Shaping a minibinder against an archaeal exosome protein

How does a small helical protein hold a surface where exposed aromatic rings lie among charged side chains and polar loops? It has to cover the greasy parts while leaving the polar groups with partners or with water. That is the problem posed by this site on an exosome protein from a Candidatus Woesearchaeota archaeon. All structures and outcomes here are computed by a structural model and remain unverified by experiment.

Target sequence: MKIAHSVKITAFAKEDEDEDRIKNKMKEMVPFDIEESKVKLKQKTAIGFNERKINIFEILLEKDKHISMFLDNLADRLSDEAKRLVLKQEESRLDENCNFFLRFSKEKLLEENELWLTNQGNCFHIRINIAAFPKKKEKAMDIIRKLFKAES

Starting binder, 91 residues: NRRRKVRRVIRFVERVLRRYERRPDFTRDEALRALRRIYKFAFRVFGQSIDAEFDYVLFDRIEEVKENPGNLKKALKRIRRFLVNLVRQRE

Modelled complex:
């Protein structure tokens, strides 16, 4: 069963941050070698406030195999408590185009390798374009509930 | 509708901007409160589905005003400009 059309991982780094550390953490979130799989880590540079450089890093997964591996790994890494919170908040995390959003603490991932849901803007962003058919929130929620079902 | 939600946030930012438009100065607490109100409102409108780049823009502006509260009006104008561009690019 197809779960999603795409998954996008986004992170930001100011010029005074260790951008290699951030990029490496993004790659580690993906449970396969992205270079061997021809998946690009894209980089853009933007000019932030007061002419400070901001690097924007993006990994986009579009192949079903890659998406399944990422989502299975993500679900395995999330605690039952985190899964219950995600499902409790499912409606607020889903937009009208069936995109589902998760945000993980940058500090917790970089310092402790822990997936910690956050409401802070400086984070690792995950956007999952749910493969709902028909394209309705109700159908997307059915898929989300299966994906993040807490099993114990 | 996403465009409608973005326009709601633009109008809120413009309201906050008008409140500070003629003030020559303000305290750090006042400036931070203004930006945190915008973040809270944006989160209320978008919920957890807030756009990644906009989410970071708000974070960046809050950090800047913490150090330089005199930059509040500039930060508000930059937030408004980002949102206006977002509406134009998204359809």
């Amino acid at each position: 069963m197809k779960i999603a059309h795409s998954v996008k991982i986004t992170a930001f780094a100011k010029e005074d941050e260790d951008e290699d550390r951030i990029k490496n953490k993004m790659k580690e979130m993906v449970p396969f070698d992205i270079e061997e799989s021809k998946v690009k880590l894209k980089q853009k540079t933007a000019i932030g406030f007061n002419e400070r450089k901001i690097n924007i890093f993006e990994i986009l997964l579009e192949k079903d195999k890659h998406i399944s591996m990422f989502l299975d790994n993500l679900a395995d890494r999330l605690s039952d408590e985190a899964k219950r919170l995600v499902l409790k908040q499912e409606e607020s995390r889903l937009d009208e185009n069936c995109n589902f959003f998760l945000r993980f603490s940058k500090e917790k991932l970089l310092e402790e390798n822990e997936l910690w849901l956050t409401n802070q803007g400086n984070c690792f962003h995950i956007r999952i374009n749910i493969a709902a058919f028909p394209k309705k929130k109700e159908k997307a929620m059915d898929i989300i509930r299966k994906l993040f079902k807490a099993e114990s | 509708n996403r465009r409608r939600k973005v326009r709601r946030v633009i109008r809120f930012v413009e309201r906050v901007l008008r409140r500070y438009e003629r003030r020559p100065d303000f305290t750090r607490d006042e400036a931070l409160r203004a930006l945190r109100r915008i973040y809270k409102f944006a989160f209320r409108v978008f919920g957890q589905s807030i756009d990644a780049e906009f989410d970071y823009v708000l974070f960046d502006r809050i950090e800047e005003v913490k150090e330089n509260p005199g930059n509040l009006k500039k930060a508000l104008k930059r937030i408004r400009r980002f949102l206006v561009n977002l509406v134009r690019q998204r359809e």

Every substitution is in the binder, and each mutant is compared with the current lead, initially the starting design.

Q: Binder D55, in helix 3, forms a salt bridge with target R103, hydrogen-bonds to H125 and rests against G121. Is D55->E a good or bad idea for binding?

A: Bad idea; predicted binding drops sharply. The mutant cannot be placed reliably, so its contacts are unknown. Since the charge is unchanged, the extra length may be the trouble.

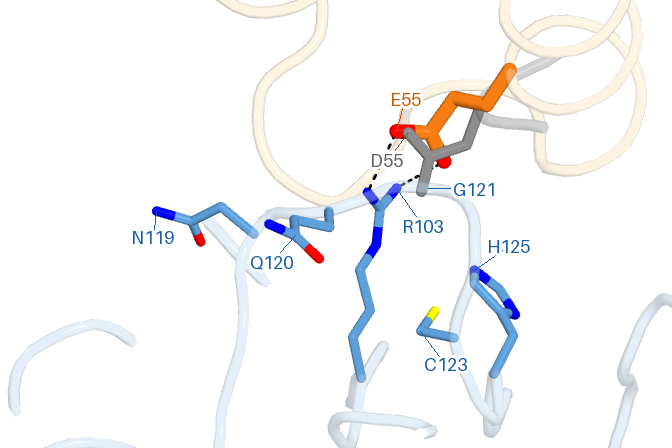
D55->E near target R103, G121 and H125, with the old side chain gray, the new one orange and target residues blue. In every panel, a dashed line is a polar contact in that particular model; the discussion ignores those that don't recur across predictions.

Q: Binder N1 grazes target E96. Loop residue Q48 lies against target S92 and R93, hydrogen-bonding to N119 and, backbone to backbone, to S92. How do N1->R and Q48->M together change binding?

A: They erode predicted binding, and again the pose is uncertain. Methionine cannot replace glutamine's side-chain hydrogen bonding, but either substitution could be responsible.

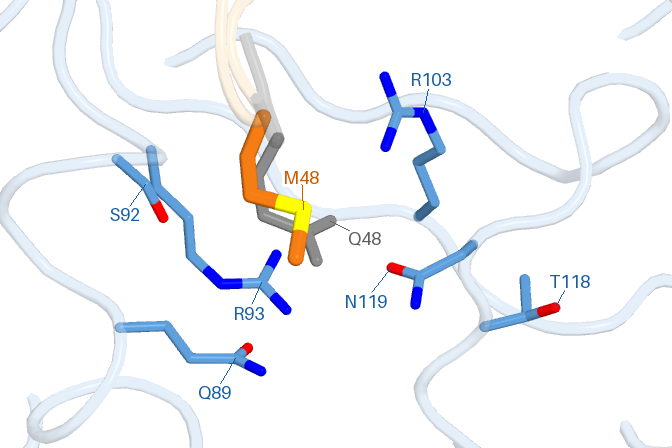
Q48->M near target S92, R93 and N119.

Q: Take binder Q48 again, along with F59, which covers target G121 and N122. Would you keep or drop a mutant with Q48->H and F59->Y?

A: Keep it; predicted binding improves, and both substitutions enter the current lead. H48 retains the contacts with target S92 and R93 but loses the bond to N119. Y59 stays in place and adds a hydrogen bond to target N122. That new hydroxyl plausibly helps, though the credit cannot be divided.

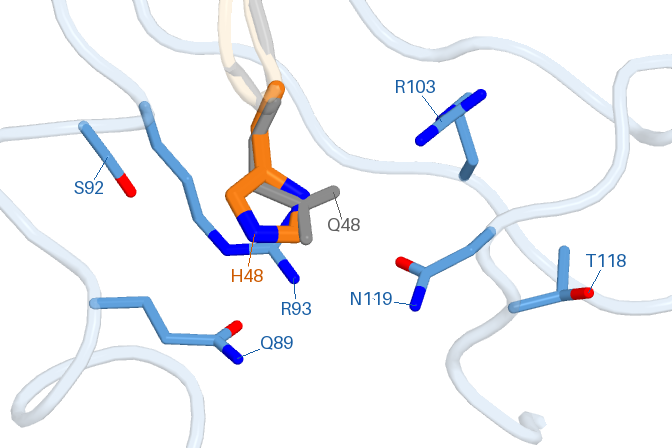
Q48->H near target S92, R93 and N119.

Q: Binder H48 now lies against target S92 and R93, with a backbone bond to S92. H48->Y: good idea or bad?

A: Neither, really. Predicted binding holds steady, so H48 stays. Tyrosine reaches target F101 and R103 and hydrogen-bonds to R93 and N119, but gives up the backbone bond. The gains and losses may cancel.

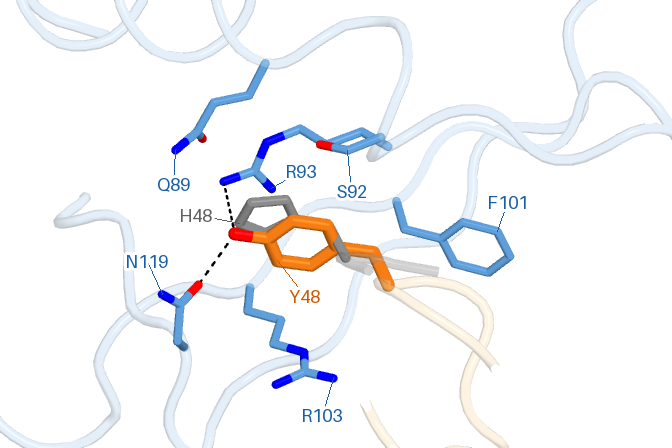
H48->Y among target S92, R93, F101, R103 and N119.

Q: Binder loop residue S49 touches target F101, while E63 only brushes target K14. What do S49->V and E63->R do to binding?

A: They weaken it greatly in the prediction. V49 adds contacts with target R93, L94 and D95, but R63 brings positive charge near target K14 and R52, and binder hydrogen bonds to target R103, F49 and N50 disappear. Repulsion is a likely contributor, although valine may also disturb the loop.

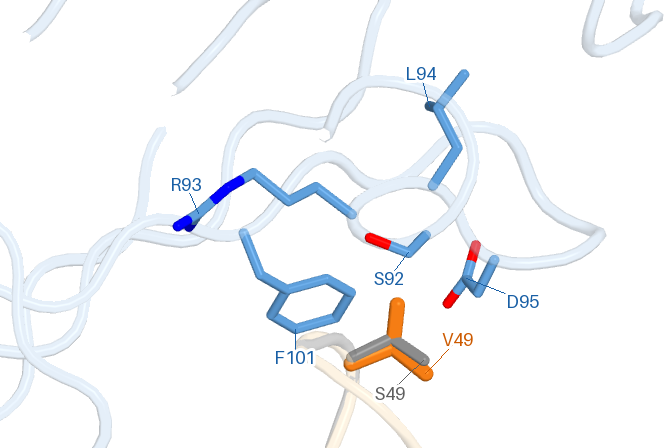
S49->V near target R93, L94, D95 and F101.

Q: Binder D55 still pairs with target R103 and H125, and R78, in helix 4, skims target G48, F49 and N50. Keep or drop D55->N with R78->F?

A: Keep it; predicted binding improves greatly, and this becomes the current lead. N55 gives up the salt bridge and hydrogen-bonds to the backbone of target N119, while F78 settles on target G48 and F49. Binder H48 now bonds to target R103, and binder F43 meets target N119. Covering an exposed ring and reorganizing the polar contacts could both contribute.

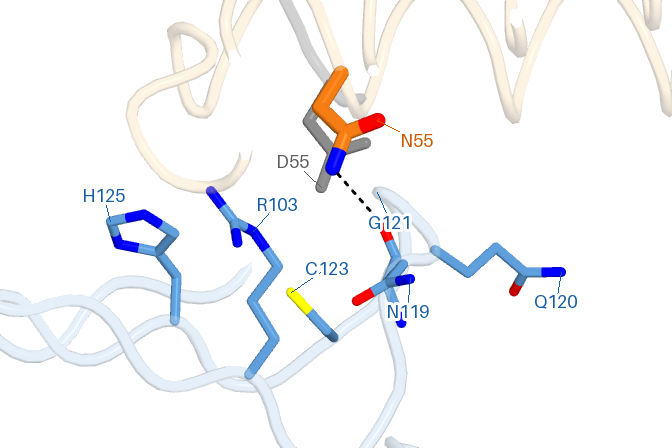
D55->N near target R103, N119, G121 and H125.

Q: Binder S49 sits against target F101. Is S49->D a good idea or a bad one?

A: Bad idea; predicted affinity falls. D49 still touches target F101 but also presses against target D95, so the two negative charges probably repel. The backbone bond from binder I50 to target R103 is lost too.

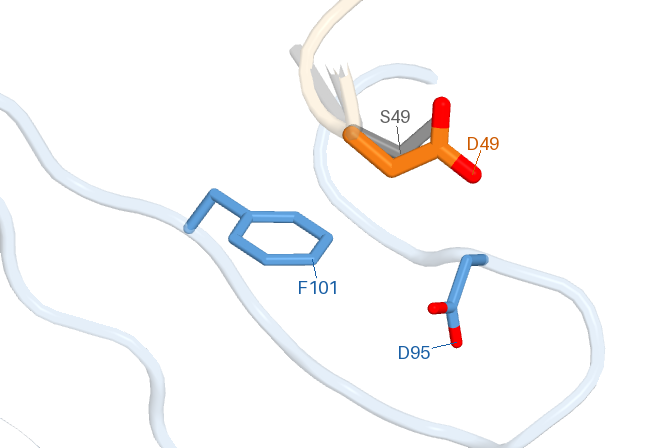
S49->D beside target D95 and F101.

Q: Binder E53 touches target F12 and I56 and forms a salt bridge with K44. Binder Y56 spans target F12, I54, G121 and N122. How do E53->Y and Y56->R affect binding?

A: They leave predicted binding about as it is, and neither is adopted. Y53 meets target F12, A46 and I54. R56 gains a salt bridge with target E17 and hydrogen bonds to N122 and the F12 backbone, but approaches positive K14 and K106. Binder D60 also loses its salt bridge with target K14. This looks like an even trade.

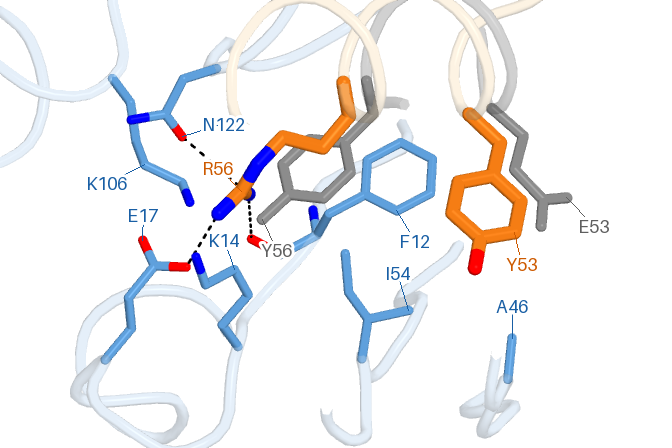
E53->Y and Y56->R among target F12, K14, E17, A46, I54, K106 and N122.

Q: Binder N55 touches target G121 and bonds to the N119 backbone. Would you keep N55->R or drop it?

A: Drop it; predicted binding suffers badly. Arginine preserves the bond to target N119 but lies against target R103, positive beside positive, and binder F43 loses its contact with N119. As with glutamate earlier, length may also count against it.

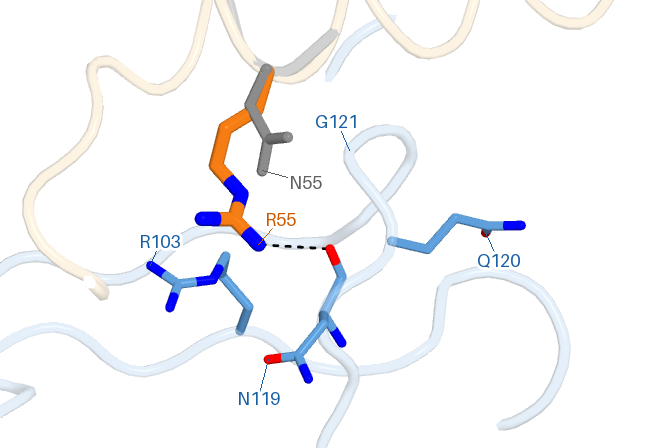
N55->R near target R103, N119 and G121.

Q: Binder F43, in helix 2, leans on target N119. F43->L: good idea or bad?

A: Bad idea; predicted binding declines. Leucine makes no lasting contact with the target, and binder H48 loses a hydrogen bond to target R103. The larger ring seems to reach the target and support the neighboring bonds.

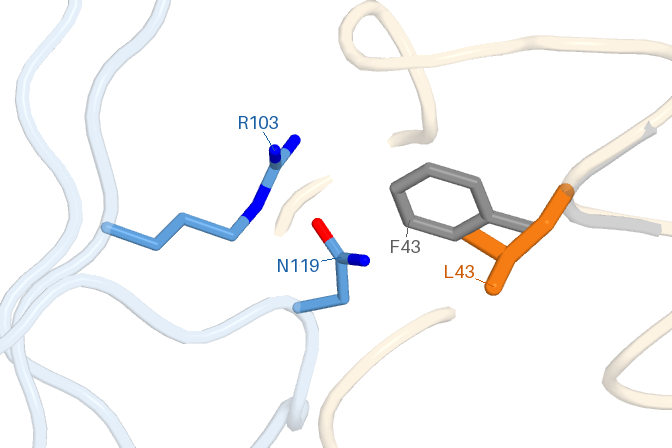
F43->L near target R103 and N119.

Q: In the current lead, binder F43 and N55 both contact target N119. What happens to binding when F43->L is combined with N55->D?

A: Predicted binding falls steeply, further than with F43->L alone. L43 hardly reaches the target. D55 regains its links to target R103 and H125, but binder H48 and I50 lose their bonds to R103. The comparison suggests that asparagine itself matters here, perhaps because aspartate draws R103 away from the binder's loop.

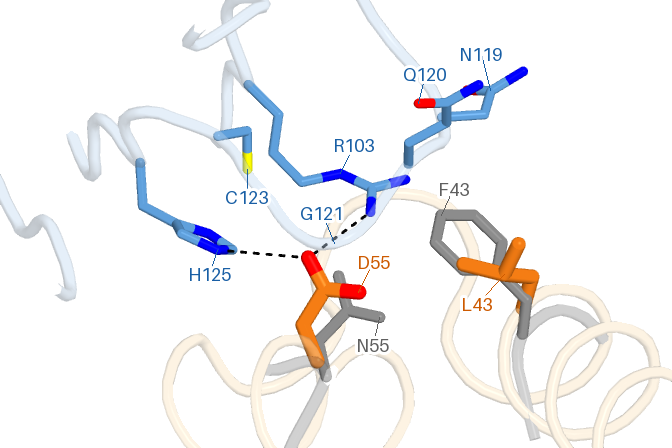
F43->L and N55->D near target R103, N119, G121 and H125.

Q: Binder E53 contacts target F12 and I56 and pairs with K44. Keep or drop E53->V?

A: Either way; predicted binding hardly shifts, and E53 stays. Valine retains only the contact with target F12. The salt bridge apparently adds little, as is common for charges exposed to water.

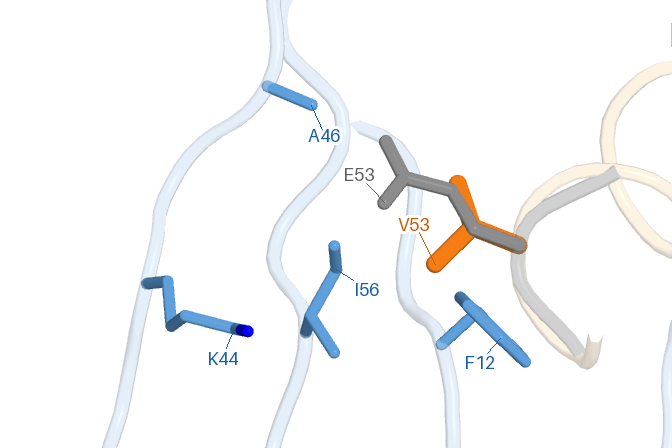
E53->V near target F12, K44 and I56.

Q: Binder R61, in helix 3, lies against target F49. Is R61->L a good or bad idea?

A: Good idea; predicted affinity rises, and L61 joins the current lead. Leucine touches the same target ring, and no new contacts appear, so the contacts alone do not explain the gain. Perhaps a nonpolar side chain covers F49 without the cost of partly burying a charge.

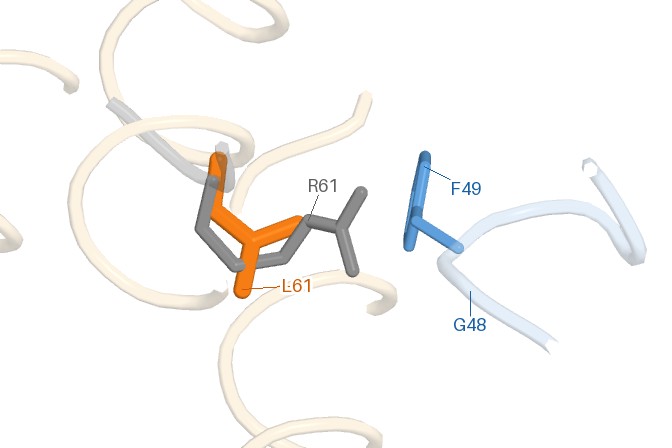
R61->L beside target G48 and F49.

Q: Binder A52 nestles against target F12 and H125, and F78 covers target G48 and F49. How do A52->E and F78->H change binding?

A: They erode predicted binding severely. E52 finds a salt bridge with target K8 but leaves F12. H78 bonds to the backbone of target I47 but leaves F49, and binder H48 loses its bonds to target R103. Both substitutions trade contact with an aromatic ring for a polar link, and either may be costly.

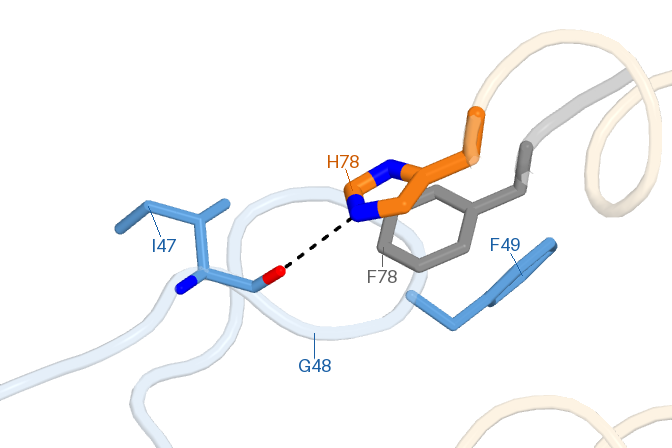
F78->H beside target I47, G48 and F49.

Q: Binder R3, in helix 1, has no persistent contact with the target. Would you keep or drop R3->F?

A: Either way; predicted binding is essentially unchanged, so R3 remains. Phenylalanine finds no partner either, presumably because this position lies away from the interface.

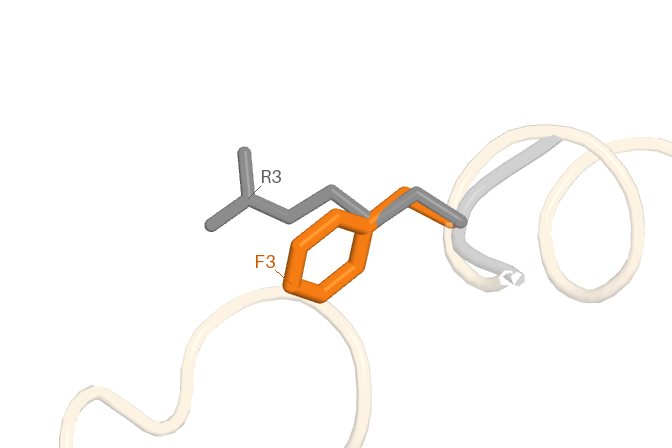
R3->F, with no target residue close enough to be drawn.

The best design overall carries Q48->H, D55->N, F59->Y, R61->L and R78->F. It is predicted to bind far better than the start, and its interface is modelled with confidence.

Final binder: NRRRKVRRVIRFVERVLRRYERRPDFTRDEALRALRRIYKFAFRVFGHSIDAEFNYVLYDLIEEVKENPGNLKKALKFIRRFLVNLVRQRE

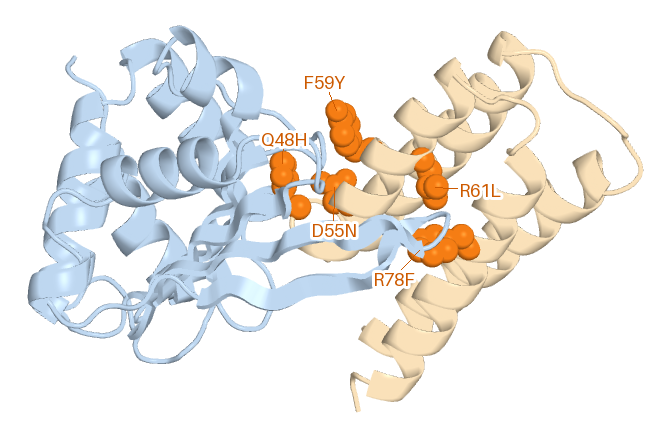
The final complex, with the target pale blue, the binder pale orange and side chains that differ from the start as orange spheres.

What does this target want? The predictions favor nonpolar cover for its exposed rings: binder L61 and F78 over target F49, and small A52 with aromatic Y56 over target F12. Along the target loop from N119 to N122, they favor an aromatic ring at binder position 43, a short neutral amide at 55 and a tyrosine at 59 that can bond to N122. In the binder's loop, H48 engages target R103, with tyrosine doing as well in an earlier lead, and small, uncharged S49 suits the spot by target F101. Binder positions 3 and 53 appear tolerant, though H48, F78, A52 and Y59 have less certain individual value because their gains or losses came in paired substitutions.

The predictions argue against long or charged side chains at binder position 55, an acid at 49 beside target D95, and probably a positive charge at 63 near target K14 and R52. They also warn against giving up cover on target F12 and F49 for new polar links.